Antibody Fv variants against ribosomal protein bL12

The target is large ribosomal subunit protein bL12 from Nostoc sp.

Target sequence: SAATDQILDQLKSLSLLEAAELVKQIEEAFGVSAAAPAGGMMMMAAPGAAAAAEPVEEQTEFDVVLESVPADKKIAVLKIVREITGLGLKEAKDLVEAAPKAVKEAIAKDAAEDAKKRIEEAGGKVTVK

Starting Fv, numbered sequentially along each chain: VH: QVQLQESGPGLVKPSQTLSLTCSFSGFSSPTDDRDFGWIRQPSGKGLEWLAHIDDDDDTKYNPSLKSRLTISKDTSKNQVSLKITSVTAADTAVYFCARIPYFDLIVLSWGQGTLVTVSS VL: DIQMTQSTSSLSASVGDRVTITCRASQSIDSFLNWYQQKPGKAVKLLIYWASNLYSGVPSRFSGSGSGTDYTLTISSLQQEDFATYFCQQSDDLPLTFGQGTKLEIK

Predicted complex (target, then binder):
């Protein structure tokens, strides 16, 4: 679209350092992790050389585990857990109070890191695995 | 810290409409939900929840008074209002404005209350 | 509607005493039970939420326990500033309902 074409043109003018900064800013804005931005760029730099090589297996599904919640943060974490999971109040309260407990299972890396960021901002301790 | 201050008429005659206003302030973020309710306490009696309004202006009312109650919110003025129609002496009470998140219904903050007396 | 009952309307105790205030729900409320302190001339304060969680800024001498229909608020060592009326409230279902209150008087 015209909007995406404009964004692409602007991206083409960025230096490598500026591109790295933009990736971090995007991570903050959307609550996702750019866990392998250098890896992605390196793959672009050698496009044809690995055509026959079997790709290194990469984990594509992740669990978001709520490890603990401080007592004074349970209300804030509850709100985020309900938003992420769609659980009713009773089920969400049980989840928060039963930590360590999975909040989401088998989801994409971007979604898992976003969930982790949101729960950590509310005060919960979270592991993505 | 969220602060709540009620204001009201003090004295209202029977059969009239009681109008209450609550001014709120102290939300730390513009994205914090503005969820409020009204609770009253008649003299020497227990607390009674009256109404709730959430950030999206969805309303809930105590069924025992539902037909007489209207809660509304004006975010541009930082105000929540309650109207009670056709008042009687039974509506004499201290009225509290309160912050009540829609997702857990815990009363996080209370105003100091305003006394309303219904008397001829 | 869920009825909340505080069987004791007033209680006298001395500074330093351990005080227990009880609250009973007419049906199980799954620990969706909150406690409040009301002092004359002051705004009502939240003390305990979800039966046992201490709210921010509340002294640690306050604690809550219970499940199902039976809940308690405990003050482990009563202080002069603790004379007040204490209310329980259920947040399991609408309409929100409160106990009638227990007035704590210090001897």
């Amino acid at each position: 679209s015209a909007a995406t074409d404009q964004i692409l043109d602007q991206l083409k003018s960025l230096s490598l350092l500026e591109a790295a900064e933009l990736v971090k800013q995007i991570e903050e804005a959307f609550g996702v992790s750019a866990a392998a931005p250098a890896g992605g760029m390196m793959m672009m730099a050698a496009p044809g050389a690995a055509a026959a090589a079997e790709p290194v297996e990469e984990q594509t599904e992740f669990d978001v585990v709520l490890e603990s919640v401080p007592a004074d943060k349970k209300i804030a974490v509850l709100k985020i857990v309900r938003e992420i999971t769609g659980l009713g109040l009773k089920e969400a309260k049980d989840l928060v109070e039963a930590a360590p407990k999975a909040v989401k299972e088998a989801i994409a890396k971007d979604a898992a890191e976003d969930a982790k960021k949101r729960i950590e901002e509310a005060g919960g301790k979270v592991t993505v695995k | 810290q969220v602060q709540l201050q009620e204001s009201g008429p003090g004295l209202v005659k029977p059969s009239q409409t009681l109008s209450l206003t609550c001014s709120f302030s102290g939300f730390s973020s513009p994205t914090d939900d503005r969820d409020f309710g009204w609770i009253r306490q008649p003299s020497g009696k227990g607390l009674e929840w009256l109404a709730h309004i959430d950030d999206d202006d969805d309303t809930k009312y105590n069924p025992s008074l539902k037909s007489r109650l209207t809660i509304s919110k004006d975010t541009s003025k930082n105000q929540v209002s309650l109207k009670i129609t056709s008042v009687t002496a039974a509506d004499t009470a201290v009225y509290f404005c309160a912050r009540i998140p829609y997702f857990d219904l815990i009363v996080l903050s209370w105003g100091q209350g305003t006394l309303v007396t219904v008397s001829s | 509607d869920i009825q909340m009952t505080q069987s004791t309307s007033s209680l006298s105790a001395s500074v330093g005493d351990r005080v227990t205030i009880t609250c009973r729900a007419s049906q199980s409320i799954d620990s969706f039970l909150n406690w409040y302190q009301q002092k004359p001339g002051k705004a009502v304060k939240l003390l305990i939420y979800w039966a046992s969680n201490l709210y921010s800024g509340v002294p640690s001498r306050f604690s809550g326990s219970g499940s199902g229909t039976d809940y308690t608020l405990t003050i482990s060592s009563l202080q002069q500033e603790d004379f007040a009326t204490y209310f329980c409230q259920q947040s399991d279902d609408l309409p929100l309902t409160f106990g009638q209150g227990t007035k704590l008087e210090i001897k």

All structures and binding effects here are computational predictions, not experimental measurements.

The first trial combines VH D104Y and VL F32N, which do essentially nothing to the starting design's poor predicted binding. Neither Fv settles into a credible position on the target, so there are no contacts to compare. The starting design remains the template.

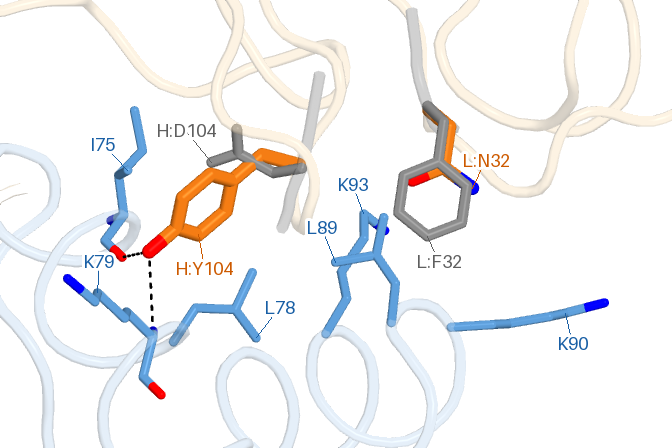
VH D104Y and VL F32N near target I75, L78 and K93, with old side chains gray, new ones orange and target residues blue. Here and below, any dashes link polar atoms that lie close in one sampled model; only those that persist from model to model count as bonds in the text.

After VH D104V and VL D30S, predicted binding improves greatly. The Fv now docks, with VH V104 in CDR-H3 against target I75 and VL S30 in CDR-L1 grazing target K90 and K93. Valine plausibly suits this hydrophobic helical surface better than a charged aspartate, although the substitutions are not tested separately. Both enter the template.

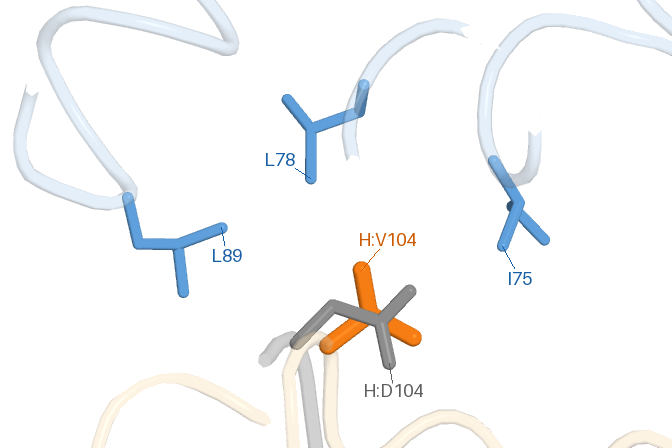
VH D104V with target I75, L78 and L89.

VH F103W with VL F32D is predicted to weaken binding. The tryptophan spreads beyond target K79 onto I75, L78 and R82, and hydrogen-bonds to the I75 backbone. VL D32 forms a salt bridge with target K93 but gives up the phenylalanine's contacts with L89 and K90, a loss that may outweigh the gains.

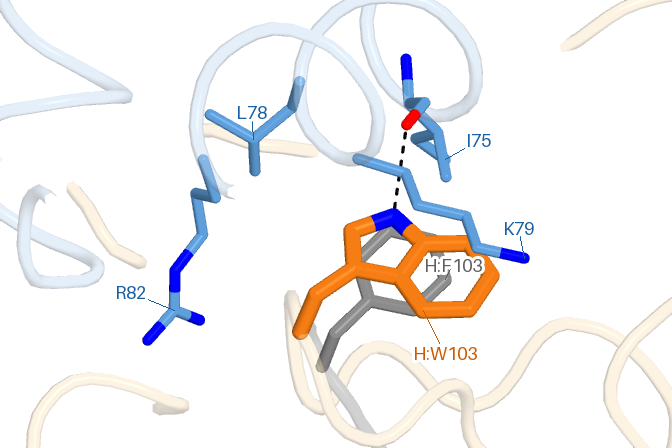
VH F103W with target I75, L78, K79 and R82.

The Fv bearing VL W50Y and L54K, both in CDR-L2, is expected to bind less tightly than the template. The smaller ring keeps target L78 and K93 but no longer reaches K74 or E97, and VL N53 loses its hydrogen bond to target E97. VL position 54 stays peripheral, so reduced aromatic coverage seems the likelier cause.

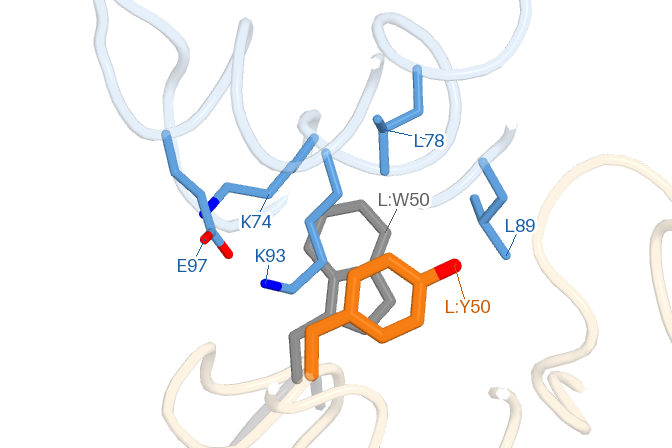
VL W50Y with target K74, L78, K93 and E97.

VL F32L with N53D leaves modelled binding about unchanged. The leucine holds target L89 and K93 but releases K90. The aspartate exchanges hydrogen bonds to target K74 and E97 for a salt bridge with K74, while sitting near the negative charge of E97. Attraction and repulsion may cancel, and neither substitution is kept.

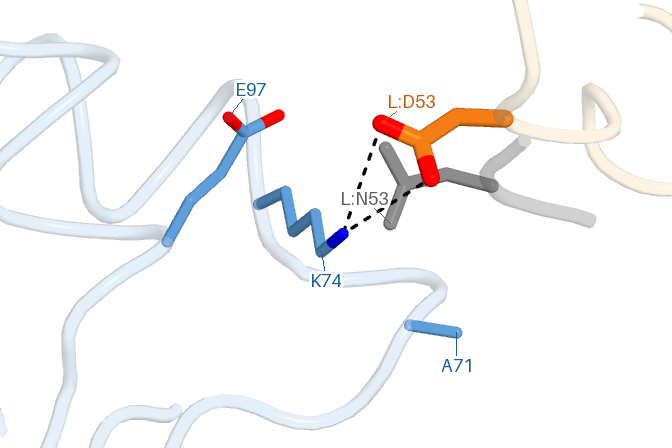
VL N53D with target A71, K74 and E97.

The predicted effect of VH F103Y with V104L is a large loss of binding. In the template these residues meet target K79, R82 and I75, but the variant has no dependable docked structure. Enlarging adjacent side chains may crowd CDR-H3, though no contacts are available to confirm it.

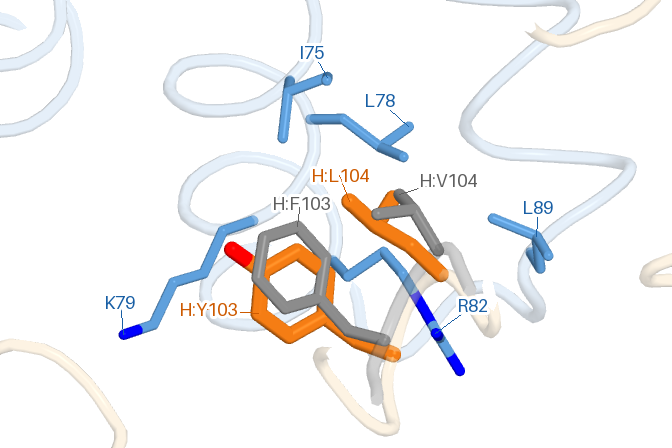
VH F103Y and V104L with target I75, L78, K79 and R82.

After VL S31Y and F32Y, computed binding deteriorates sharply. VL S31 originally brushes target K93, while VL F32 lies against target L89, K90 and K93. The variant cannot be placed reliably, so excess bulk in CDR-L1 is only a possible explanation.

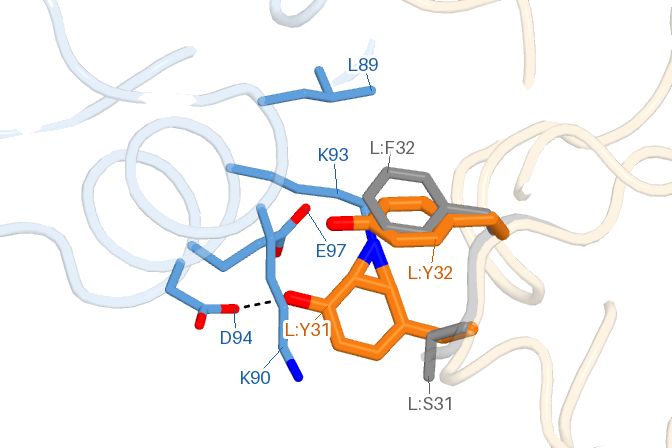
VL S31Y and F32Y with target L89, K90 and K93.

VH F103R with VL N53D is predicted to reduce binding. The arginine leaves target K79 and pairs with E83, but lies near the positive R82. The aspartate again sits between attraction to target K74 and repulsion from E97, and VL Y49 loses its contacts with target A71 and K74. The new salt bridges apparently do not repay these costs.

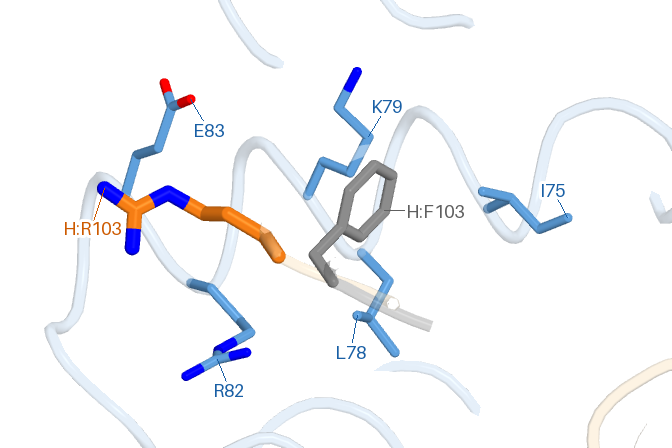
VH F103R with target K79, R82 and E83.

With VH F103Q alone, the modelled Fv engages the target less tightly than the template does. The backbone hydrogen bond to target R82 survives, but contact with K79 disappears. This suggests that the phenyl ring contributes by covering the hydrocarbon part of that lysine, which a polar glutamine does poorly.

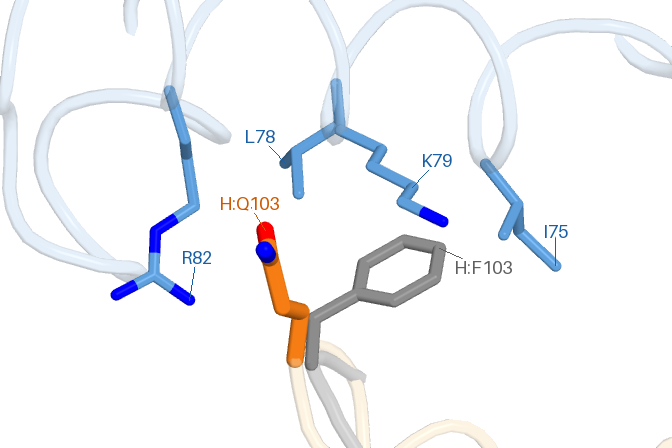
VH F103Q with target I75, L78, K79 and R82.

VH V104K with VL W50I greatly weakens predicted binding, leaving no trustworthy bound arrangement. A charge replaces the valine beside target I75, and a much smaller side chain replaces the ring spanning target K74, L78, K93 and E97. Either could be responsible.

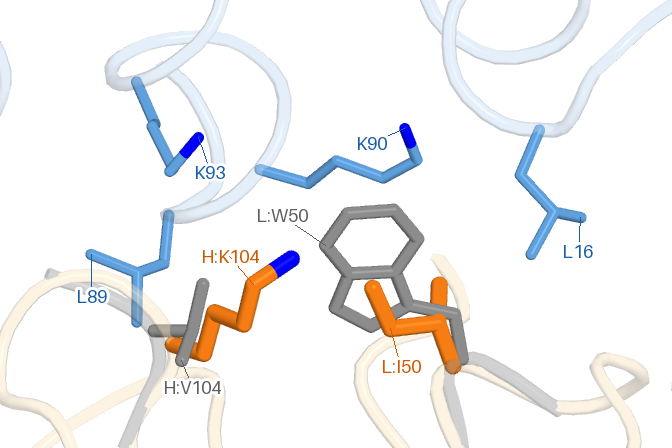
VH V104K and VL W50I with target L16, L89, K90 and K93, the old binder laid onto the new pose.

The computed effect of VH F103M with VL S31Q is to reduce binding. Methionine still lies against target K79, and glutamine, like serine, only skims target K93. The cost may arise elsewhere: VH D33 loses its salt bridge to target K79, and VL W50 loses contact with target K74 and E97.

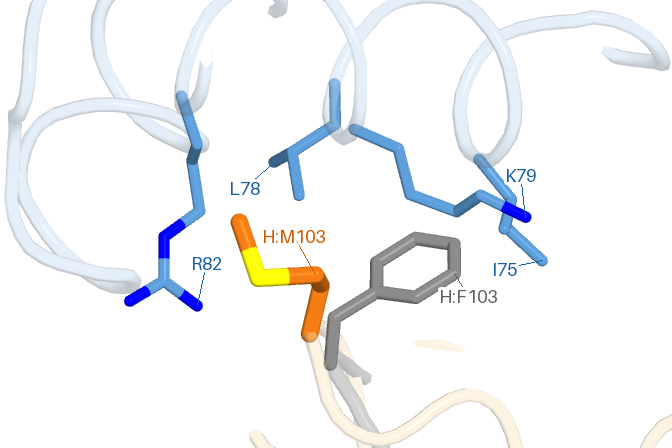
VH F103M with target I75, L78, K79 and R82.

After VL F32L and S52K, predicted binding improves substantially. Leucine covers target L89, K90 and K93 as phenylalanine did, while VH V104 shifts from target I75 to L78. VL S52 had no stable partner, whereas the lysine just reaches target E97. Since VL F32L brought no gain alongside N53D, charge attraction may be helping, but the contact is faint and neither substitution is isolated. Both join the template.

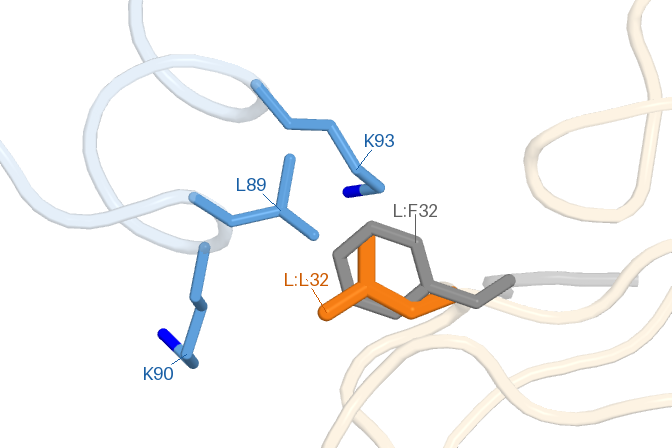
VL F32L with target L89, K90 and K93.

VH I106L is predicted to strengthen binding. Both isomers rest against target I75 from CDR-H3, so the contacts do not explain the gain. Moving the branch farther from the backbone may give a better fit. The substitution is carried forward.

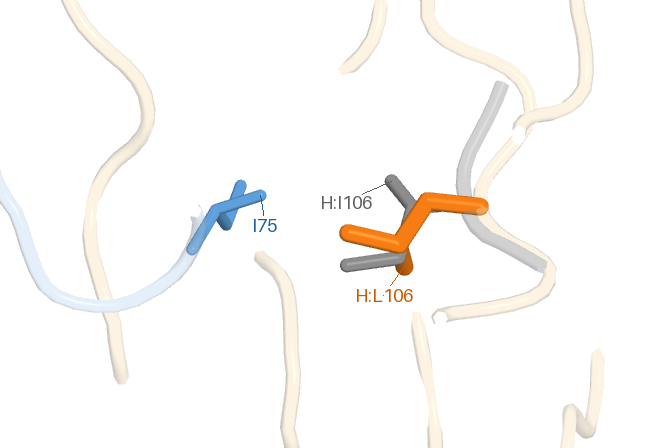
VH I106L with target I75.

The Fv bearing VL S30Q is expected to bind about as tightly as the template. Glutamine stays against target K90 and adds a hydrogen bond to it, but the backbone hydrogen bond to target K93 is lost. The exchange appears even, and serine stays.

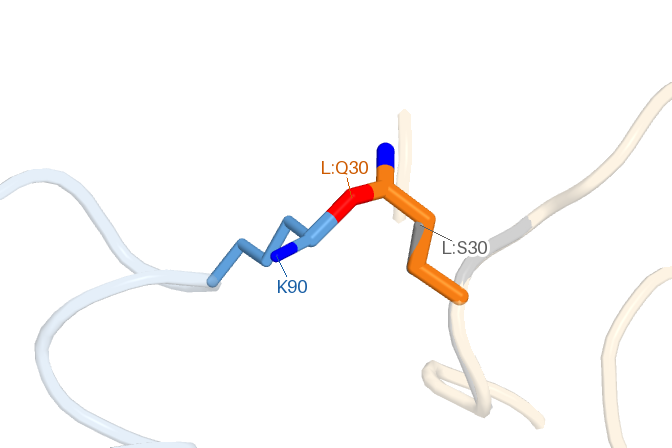
VL S30Q with target K90, the old binder laid onto the new pose.

VH F103K with V104T severely weakens modelled binding. Both new residues contact target K79, abandoning the hydrophobic I75 and L78 that the template pair covers. The salt bridge from VH D33 to target K79 also breaks. Polar side chains, particularly a positive one, seem ill suited to a hydrophobic patch bordered by basic residues.

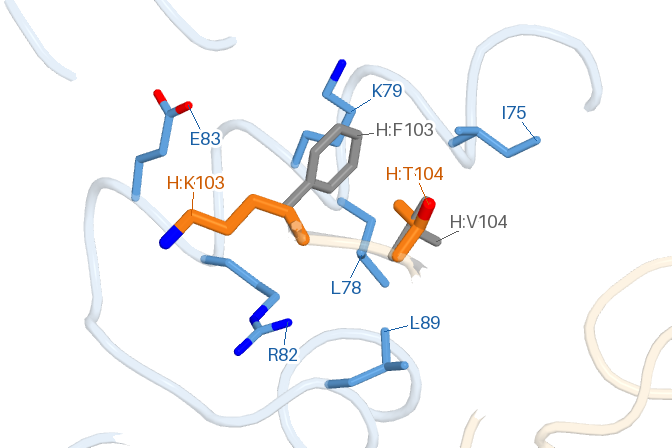
VH F103K and V104T with target I75, L78, K79 and R82, the old binder laid onto the new pose.

The expected effect of VH L106V with VL D92Y is weaker binding. The shorter valine loses steady contact with target I75, while the tyrosine in CDR-L3 adds only a glancing touch on target K90, where aspartate had none. VH V104 picks up target I75, but this apparently does not compensate.

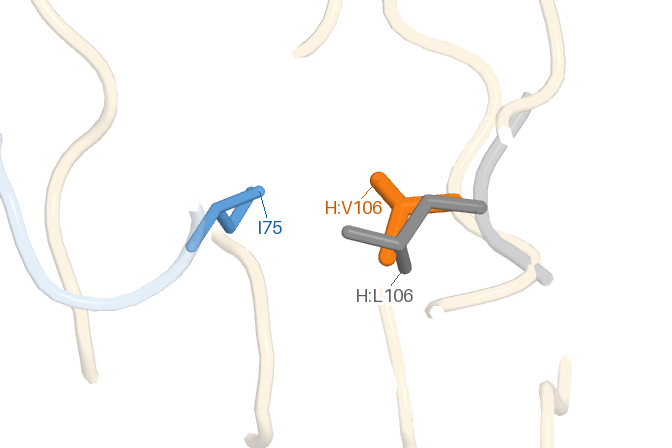
VH L106V with target I75.

After VH F103Y and V104A, computed binding deteriorates. Tyrosine keeps target K79 and the backbone hydrogen bond to R82 but loses I75 and L78. Alanine only brushes target L78, where valine sat firmly. Thinner hydrophobic coverage is a likely cause, though it cannot be assigned to either substitution alone.

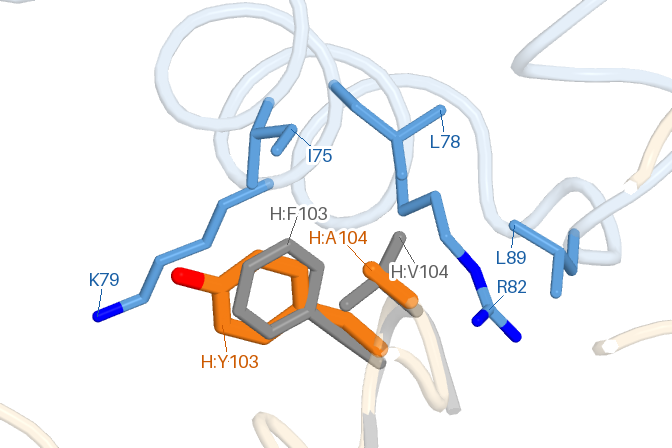
VH F103Y and V104A with target I75, L78, K79 and R82.

The best design overall carries VH D104V and I106L with VL D30S, F32L and S52K. Its interface is confidently modelled, and its predicted binding is far better than that of the start.

Final sequence: VH: QVQLQESGPGLVKPSQTLSLTCSFSGFSSPTDDRDFGWIRQPSGKGLEWLAHIDDDDDTKYNPSLKSRLTISKDTSKNQVSLKITSVTAADTAVYFCARIPYFVLLVLSWGQGTLVTVSS VL: DIQMTQSTSSLSASVGDRVTITCRASQSISSLLNWYQQKPGKAVKLLIYWAKNLYSGVPSRFSGSGSGTDYTLTISSLQQEDFATYFCQQSDDLPLTFGQGTKLEIK

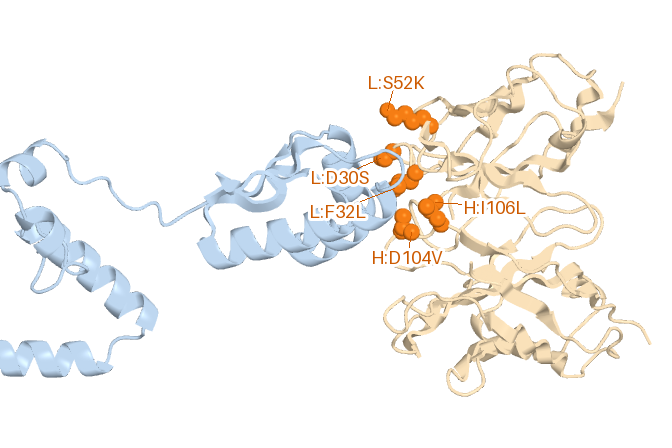
The final complex, with the target pale blue, the binder pale orange and side chains that differ from the start as orange spheres.

The predictions favor closely fitted hydrophobic side chains on the target's helices. CDR-H3 covers target I75, L78 and K79 best with VH F103, V104 and L106, supported by a hydrogen bond from the VH F103 backbone to target R82 and a salt bridge from VH D33 to target K79. The broad ring of VL W50 spans target K74, L78, K93 and E97, while VL L32 covers target L89, K90 and K93, and framework VL Y49 meets target I75.

Around this core, the models favor keeping neutral hydrogen-bonding residues at VL 30 and 53, and lysine at VL 52 together with leucine at VL 32. They disfavor variants with polar or charged residues at VH 103 or 104, smaller side chains at VL 50 or VH 106, or paired enlargements at VH 103 and 104 or VL 31 and 32, though most of that evidence comes from combined substitutions. Where the target's opposite charges lie close together, as with K74 and E97 or R82 and E83, variants adding a salt bridge show no predicted gain.